Substitutions in a nanobody against a helix-turn-helix transcriptional regulator

The target is a helix-turn-helix transcriptional regulator from Acetobacteraceae: MSLATRLRTLREHATLGQAEVAAALDVSIPTVSEWESGKKKPSRHRIPALARLFGVSTDYLLSGQELRLPDRDENGEEESLVALYRAADREVKIAVMTLLRAASDKN

The starting nanobody, numbered sequentially rather than by an antibody scheme, is: QVQLVESGGGLVQPGGSLRLSCAASGFISDFMVIGWYRQAPGKQRELVARFIGGDTIVYADSVKGRFTISGDNAKNTVYLQMNSLKPEDTAVYYCNAKKTPRYSPPIIDDYWGQGTQVTVSS

This is the structural model for those sequences.
């Protein structure tokens, strides 16, 4: 799915007219039409404004992929991890970092 | 789940004024669209006024110059000031908001209030 198709899909799902998107982005209606047909691409400085308008990431607009993961600290696990690390002996800190580096390098 | 609650409807004489309120259970700045629709008996629901992208406003031609939409981010409330009311403005007025769920583009969540009755009659 192209950037042009994603913009059109988002607009249509939001039940917005091209004139309304044009007003929100301070561009002409033909400009929005050309973006949605693929005749022109939005300039890079306009991508953040389009993302804000539609409540999506710039990554989604540009690539079609939502790379943002849910917040993983729902039960305070990340906060607890930091507290345990800070309290750990130097040798334990080194072991933890060695393990995390090894796991990260395998990818 | 977002809840929208309308208030401020009532009976008013032609030429009168009313102010509608739509209180949201979430932040109104998070909605790509928030505003007002109305439905008269036997008619399809129609746009009255809405915010797009937080600061762009669209009015239906039939209400331009008479109705004003505004928002209060601190109270999470959107208002519709209705002046110079006509019998043709008689309808149930609905608050509507749309947003993208945090992790589900291009899906758009669509929220409606229960409506508030406005009756313009002498």
């Amino acid at each position: 799915m192209s950037l042009a198709t994603r913009l059109r899909t988002l607009r249509e799902h939001a039940t917005l007219g091209q004139a309304e998107v044009a007003a929100a982005l301070d561009v002409s209606i033909p400009t929005v039409s050309e973006w949605e047909s693929g005749k022109k691409k939005p300039s890079r400085h306009r991508i953040p404004a389009l993302a804000r308008l539609f409540g999506v990431s710039t990554d989604y607009l540009l690539s079609g992929q939502e790379l943002r993961l849910p917040d993983r600290d729902e039960n305070g696990e990340e906060e607890s991890l930091v507290a345990l690390y800070r309290a750990a002996d130097r040798e334990v800190k080194i072991a933890v970092m060695t393990l995390l580096r090894a796991a990260s390098d395998k990818n | 789940q977002v809840q929208l609650v309308e208030s401020g409807g009532g009976l008013v004489q032609p030429g009168g004024s009313l102010r509608l309120s739509c209180a949201a259970s979430g932040f109104i700045s998070d909605f790509m669209v928030i505003g007002w629709y109305r439905q008269a008996p036997g008619k399809q629901r129609e746009l009255v006024a809405r915010f797009i992208g937080g600061d762009t406003i669209v009015y239906a031609d039939s209400v331009k110059g008479r109705f004003t939409i505004s928002g209060d981010n601190a109270k999470n409330t959107v208002y519709l000031q209705m002046n110079s009311l006509k019998p043709e403005d008689t309808a149930v007025y609905y608050c509507n908001a749309k947003k993208t769920p945090r992790y589900s583009p291009p899906i758009i969540d669509d929220y409606w209030g229960q409506g508030t009755q406005v009756t313009v009659s002498s």

All structures and binding effects here are model predictions, and experiments might show something different.

What does I52T+T100S+P106K do to the starting design? Prediction: the variant is less likely to bind, by the model. Originally, I52 in CDR2 rests against target L16 and E20. In CDR3, T100 hydrogen-bonds to the target's F54 backbone, and P106 lies against target T9, L10 and H13. The variant cannot be placed reliably, so its contacts are unknown. Losing nonpolar surface or proline's rigidity may be responsible, but the substitutions cannot be judged separately. The starting design remains the current lead.

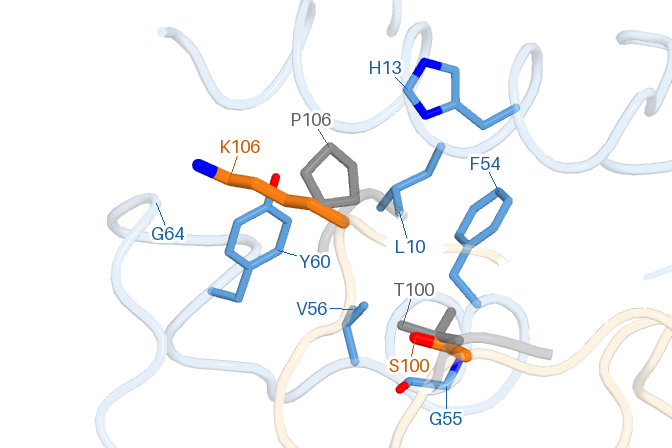
P106K and T100S near target L10, H13, F54 and V56, with old side chains in gray, new ones in orange and target residues in blue. Here and below, any dashes link polar atoms that lie close in one sampled model; some don't hold up in repeat predictions, and the text doesn't count them.

How does P101R, in CDR3, fare on its own? Prediction: the calculation strongly favors it. Neither proline nor arginine makes a lasting contact with the target here, so no direct interaction explains the gain. The binder settles differently, however: its P105 leaves target V56 and Y60, while its P106 leaves T9 and meets V56. Removing a proline may free the loop to fit better. P101R is carried forward, and this variant becomes the current lead.

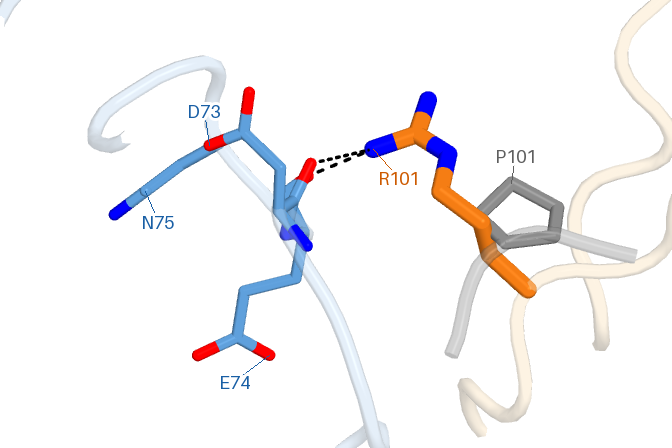
P101R with target D73, E74 and N75.

What follows from D30S+R50Y+Y103F? Prediction: this combination is disfavored by the calculation. In the current lead, D30 in CDR1 forms a salt bridge with target R72, while R50 in CDR2 forms one with target E20 and hydrogen-bonds to the T15 backbone. Serine and tyrosine keep none of these bonds. In CDR3, Y103 lies against target P70, whereas phenylalanine only grazes E66. The lost charge pairs are a plausible cause, though neither is tested alone.

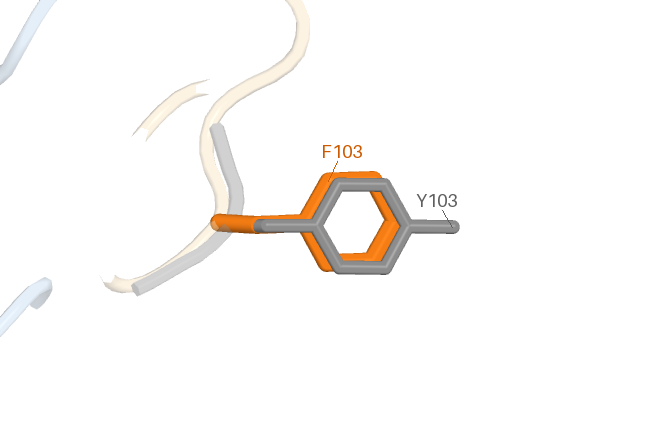
Y103F, with no target residue close enough to be drawn.

Does S104T, in CDR3, make a difference? Prediction: the variant is about as likely to bind as the current lead, by the model. Threonine keeps serine's hydrogen bond to the target's E66 backbone and adds contact with Q65. The position evidently has room for an extra methyl group but gains little from it, and the substitution is not kept.

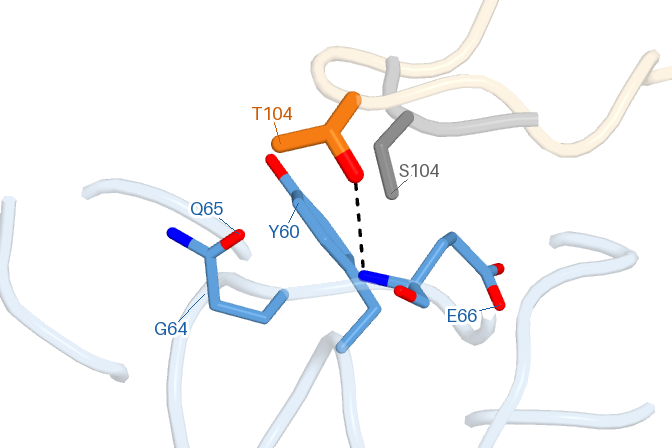
S104T with target Y60, G64, Q65 and E66.

What about K98L+R101I+S104F, all in CDR3? Prediction: the calculation strongly disfavors this variant. Leucine touches target A14 just as K98 does, and position 101 still has no stable partner. F104 spreads over target Y60, Q65 and E66 but loses the backbone hydrogen bond. The binder moves, taking V58 off target E20, bringing F27 against target I94 and M97, and pairing D30 with the target's own R101. These new contacts may not make up for the lost bond and the removal of positive charge near an acidic target loop.

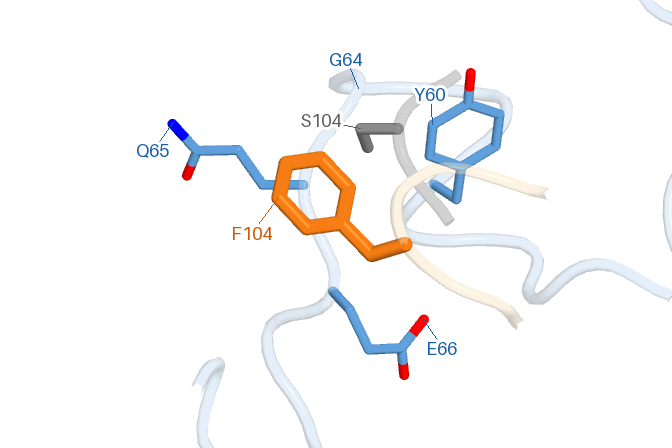
S104F with target Y60, G64, Q65 and E66.

How does the CDR3 pair Y103R+S104N compare? Prediction: it is more likely to bind, by the model. Asparagine preserves the hydrogen bond to the target's E66 backbone and also fits against Q65 and E66. R103 gives up tyrosine's contact with target P70 for a glancing approach to E66 and P70. The fuller polar fit at 104 could help, as could positive charge near the acidic loop, but neither can be credited separately. Both substitutions join the current lead.

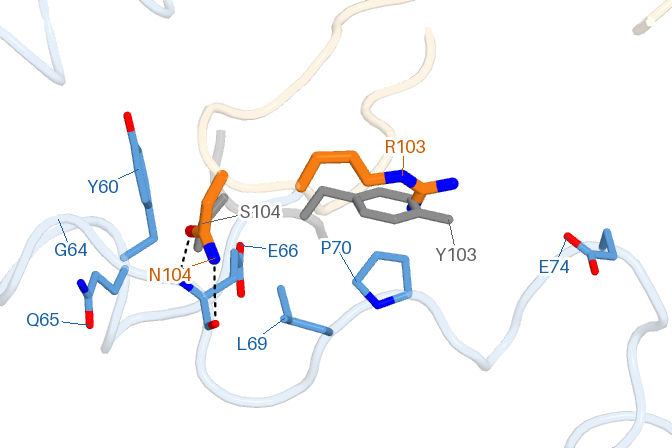
S104N and Y103R with target Y60, Q65, E66, L69 and P70.

What happens with T100K? Prediction: the variant is much less likely to bind, by the model. T100 sits against target G55 and hydrogen-bonds to the F54 backbone, where a helix gives way to a loop. With lysine, no dependable binding arrangement emerges. A long, charged side chain probably cannot fit a site that holds a short, polar one so close to the target's main chain. T100 stays.

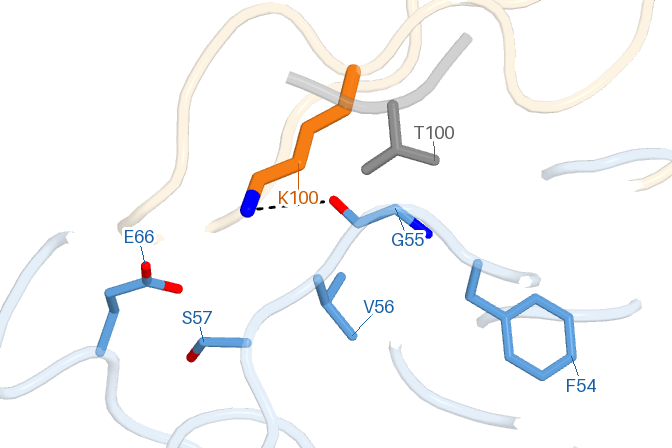
T100K with target F54, G55, V56, S57 and E66.

What is the effect of R50A+R102L+N104A? Prediction: it is strongly disfavored by the calculation. A50 loses arginine's bonds to target T15 and E20. In CDR3, R102 hydrogen-bonds to the target's G55 backbone and runs along V56, S57 and E66, whereas leucine offers only nonpolar contact with V56 and L69. A104 gives up the bond to the E66 backbone. The binder repositions and finds other contacts, including L47 against target E20, but these seem a poor exchange for the polar anchors.

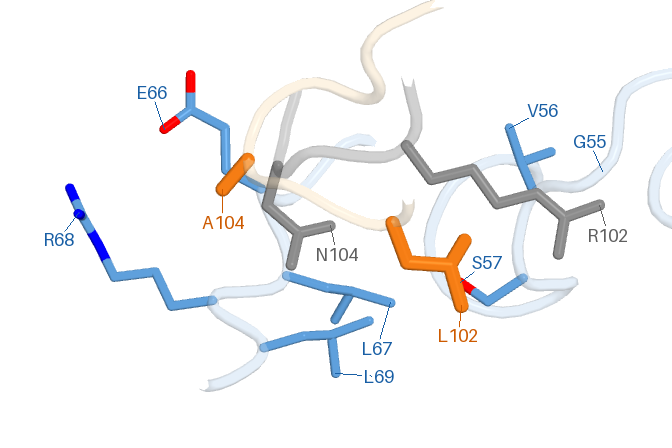
R102L and N104A with target G55, V56, S57, E66 and L69.

And R102L+N104F, with R50 left in place? Prediction: this variant is far less likely to bind than the current lead, by the model. The binder again moves. L102 only brushes target G55, V56 and E66, and F104 only skims G64 and R86. Neither side chain can donate a hydrogen bond, and the bonds to the G55 and E66 backbones disappear. This suggests that polar groups matter in this part of CDR3, though the share of each position is unresolved.

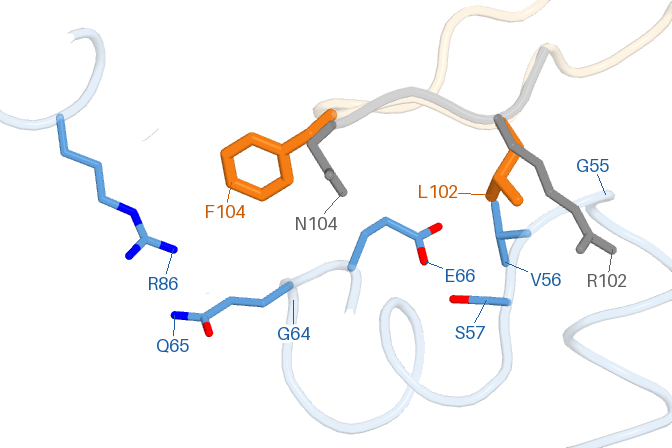
R102L and N104F with target G55, V56, G64, E66 and R86.

Where does F27V+M32I+V58S leave the design? Prediction: the calculation favors it. In CDR1, position 27 has no persistent target contact before or after, and isoleucine takes over methionine's place against target A14 and F54. In CDR2, V58 simply leans on target E20, while serine hydrogen-bonds to it. Binder V33 also gains contact with target L16. A snugger nonpolar fit and a hydroxyl beside a carboxylate are both plausible contributors. All three substitutions pass into the current lead.

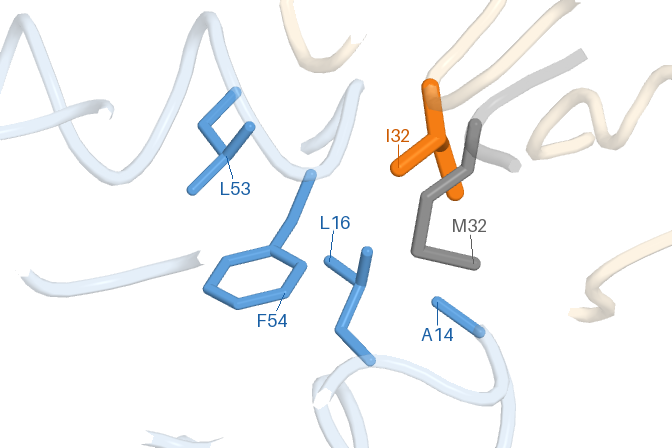
M32I with target A14, L16, L53 and F54.

How is T100I received? Prediction: binding becomes much less likely, by the model. Isoleucine is branched like threonine but larger and without a hydroxyl. It touches target F54, yet loses the backbone hydrogen bond and the contact with G55. Binder R102 also loses its bond to target G55 and its contact with S57. Taken with T100K, this suggests that a compact threonine both grips the target and positions its neighbors.

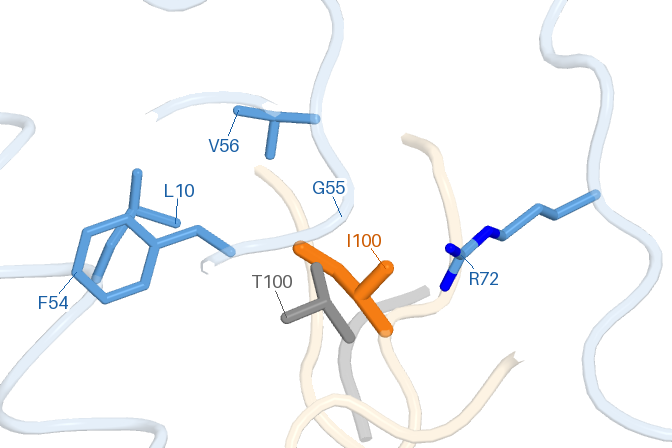
T100I with target L10, F54, G55 and V56.

What does S58T change? Prediction: the calculation neither favors nor disfavors it appreciably. Threonine retains the hydrogen bond to target E20, as its hydroxyl would suggest. Binder V33 slips away from target L16 with no clear cost. Either small hydroxyl side chain appears to suit this position, and the current lead keeps serine.

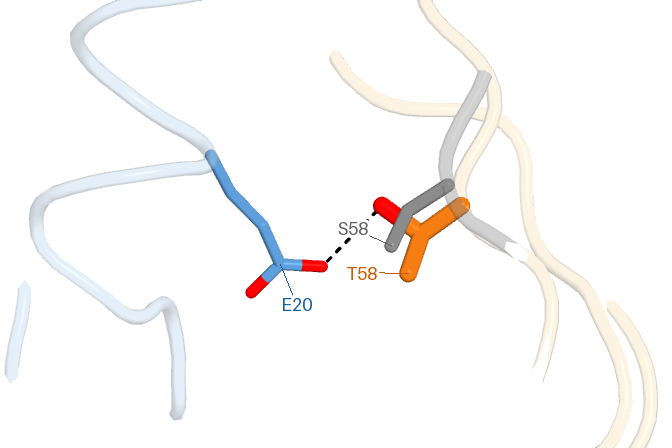
S58T with target E20.

What comes of V27A+S58Y? Prediction: the likelihood of binding is essentially unchanged, by the model. Position 27 remains without a regular partner. Tyrosine only grazes target E20, and serine's hydrogen bond is gone. Unless the substitutions offset each other, that bond is dispensable, which cautions against crediting it for the gain from F27V+M32I+V58S. Neither substitution is adopted.

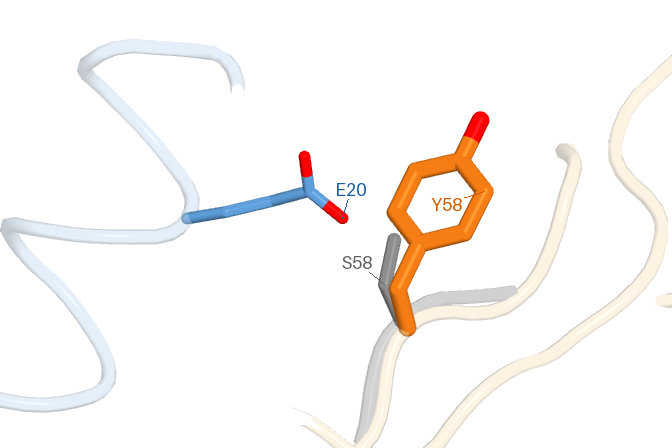
S58Y with target E20.

How does V33F+P106T turn out? Prediction: the calculation disfavors it by a wide margin. V33 in CDR1 sits against target L16, whereas the bulkier phenylalanine makes only faint contact with A14, T15 and L16. P106 nestles among target L10, V56 and Y60, a hydrophobic patch that threonine largely abandons. Binder P105 reaches Y60 instead, but R102 loses its bond to target G55. Crowding at 33, a looser loop at 106, or both could account for the result.

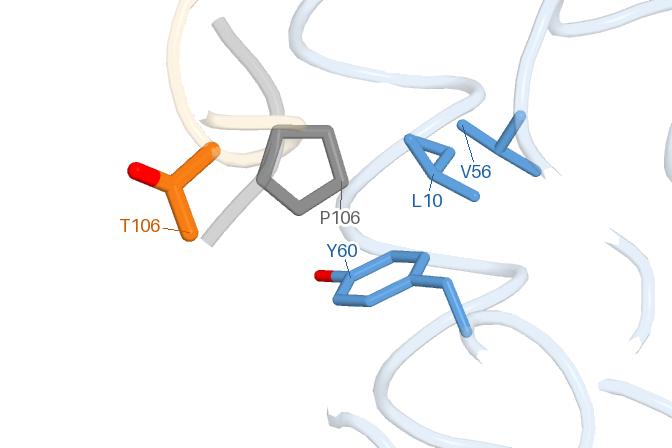
P106T with target L10, V56 and Y60.

What does the model make of V27R+I52L+P106I? Prediction: the variant is far less likely to bind. R27 finds no consistent partner, and L52 keeps isoleucine's contacts with target L16 and E20. I106 lies against target T9 and L10 and forms a backbone hydrogen bond to H13, but leaves V56 and Y60. Binder T100 gains a bond to the target's G55 backbone as R102 loses its own, and V33 parts from target L16. Hydrophobicity alone may not replace proline's shape, although the other substitutions could contribute.

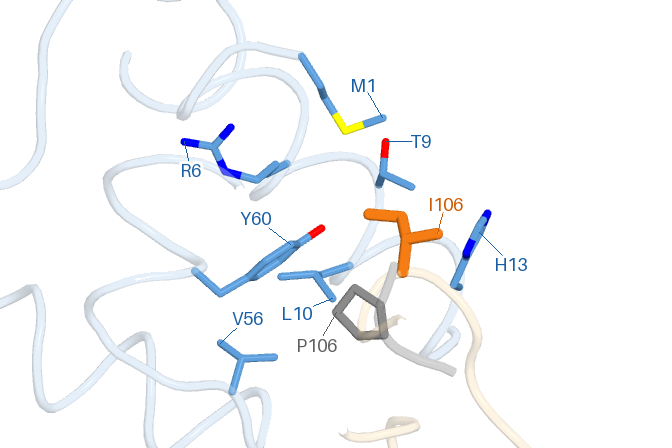
P106I with target T9, L10, H13, V56 and Y60.

What is the outcome of V33A+R50E+R102Y? Prediction: it is heavily disfavored by the calculation. The model finds no trustworthy placement, so any explanation rests on the old contacts. Alanine shortens the side chain that meets target L16, glutamate puts a negative charge where R50 pairs with target E20, and tyrosine replaces the arginine bonded to target G55. Charge repulsion is a reasonable suspect, but it is not isolated. The current lead stands.

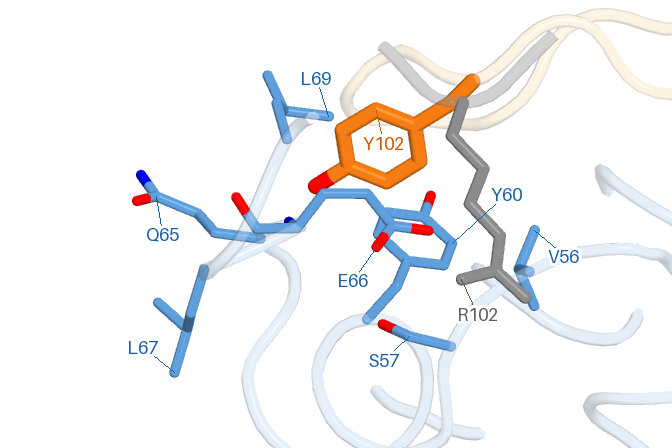
R102Y with target V56, S57, Y60 and E66.

The best design overall carries F27V+M32I+V58S+P101R+Y103R+S104N. It has a confidently modelled interface and is predicted to be far more likely to bind than the starting nanobody. Its sequence is: QVQLVESGGGLVQPGGSLRLSCAASGVISDFIVIGWYRQAPGKQRELVARFIGGDTISYADSVKGRFTISGDNAKNTVYLQMNSLKPEDTAVYYCNAKKTRRRNPPIIDDYWGQGTQVTVSS

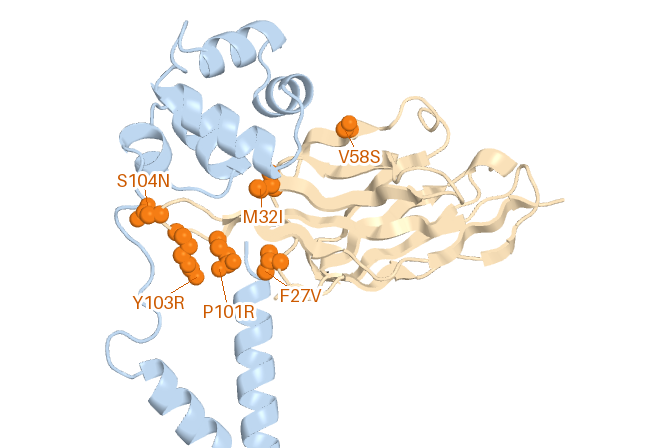
The whole final complex, with the target in pale blue, the binder in pale orange and side chains that differ from the start as orange spheres.

For this target, the predictions favor a CDR3 that hydrogen-bonds to exposed backbone: threonine at binder position 100 for target F54, arginine at 102 for G55, and a small polar residue at 104 for E66, with asparagine in the best design. Only T100 is shown to be sensitive by single substitutions. Arginine is favored over proline at 101 despite lacking a direct partner. R103 is less certain, since it arrives together with N104 and ends up near the like-charged target R72.

The predictions also favor keeping binder P106 against target L10, V56 and Y60, and R50 paired with target E20, although both are only ever changed alongside other positions. Moderately sized nonpolar side chains complete the modelled interface: binder I32 against target A14 and F54, V33 and I52 against L16, and I108 against H13 and A14. Binder K98 and T56 add contact with target A14 and with A23 and A24, respectively, while positions 27 and 58 appear comparatively tolerant. The calculations argue against long or nonpolar side chains at 100, and against combinations that remove the arginines at 50 or 102, put a nonpolar residue at 104, or replace the proline at 106.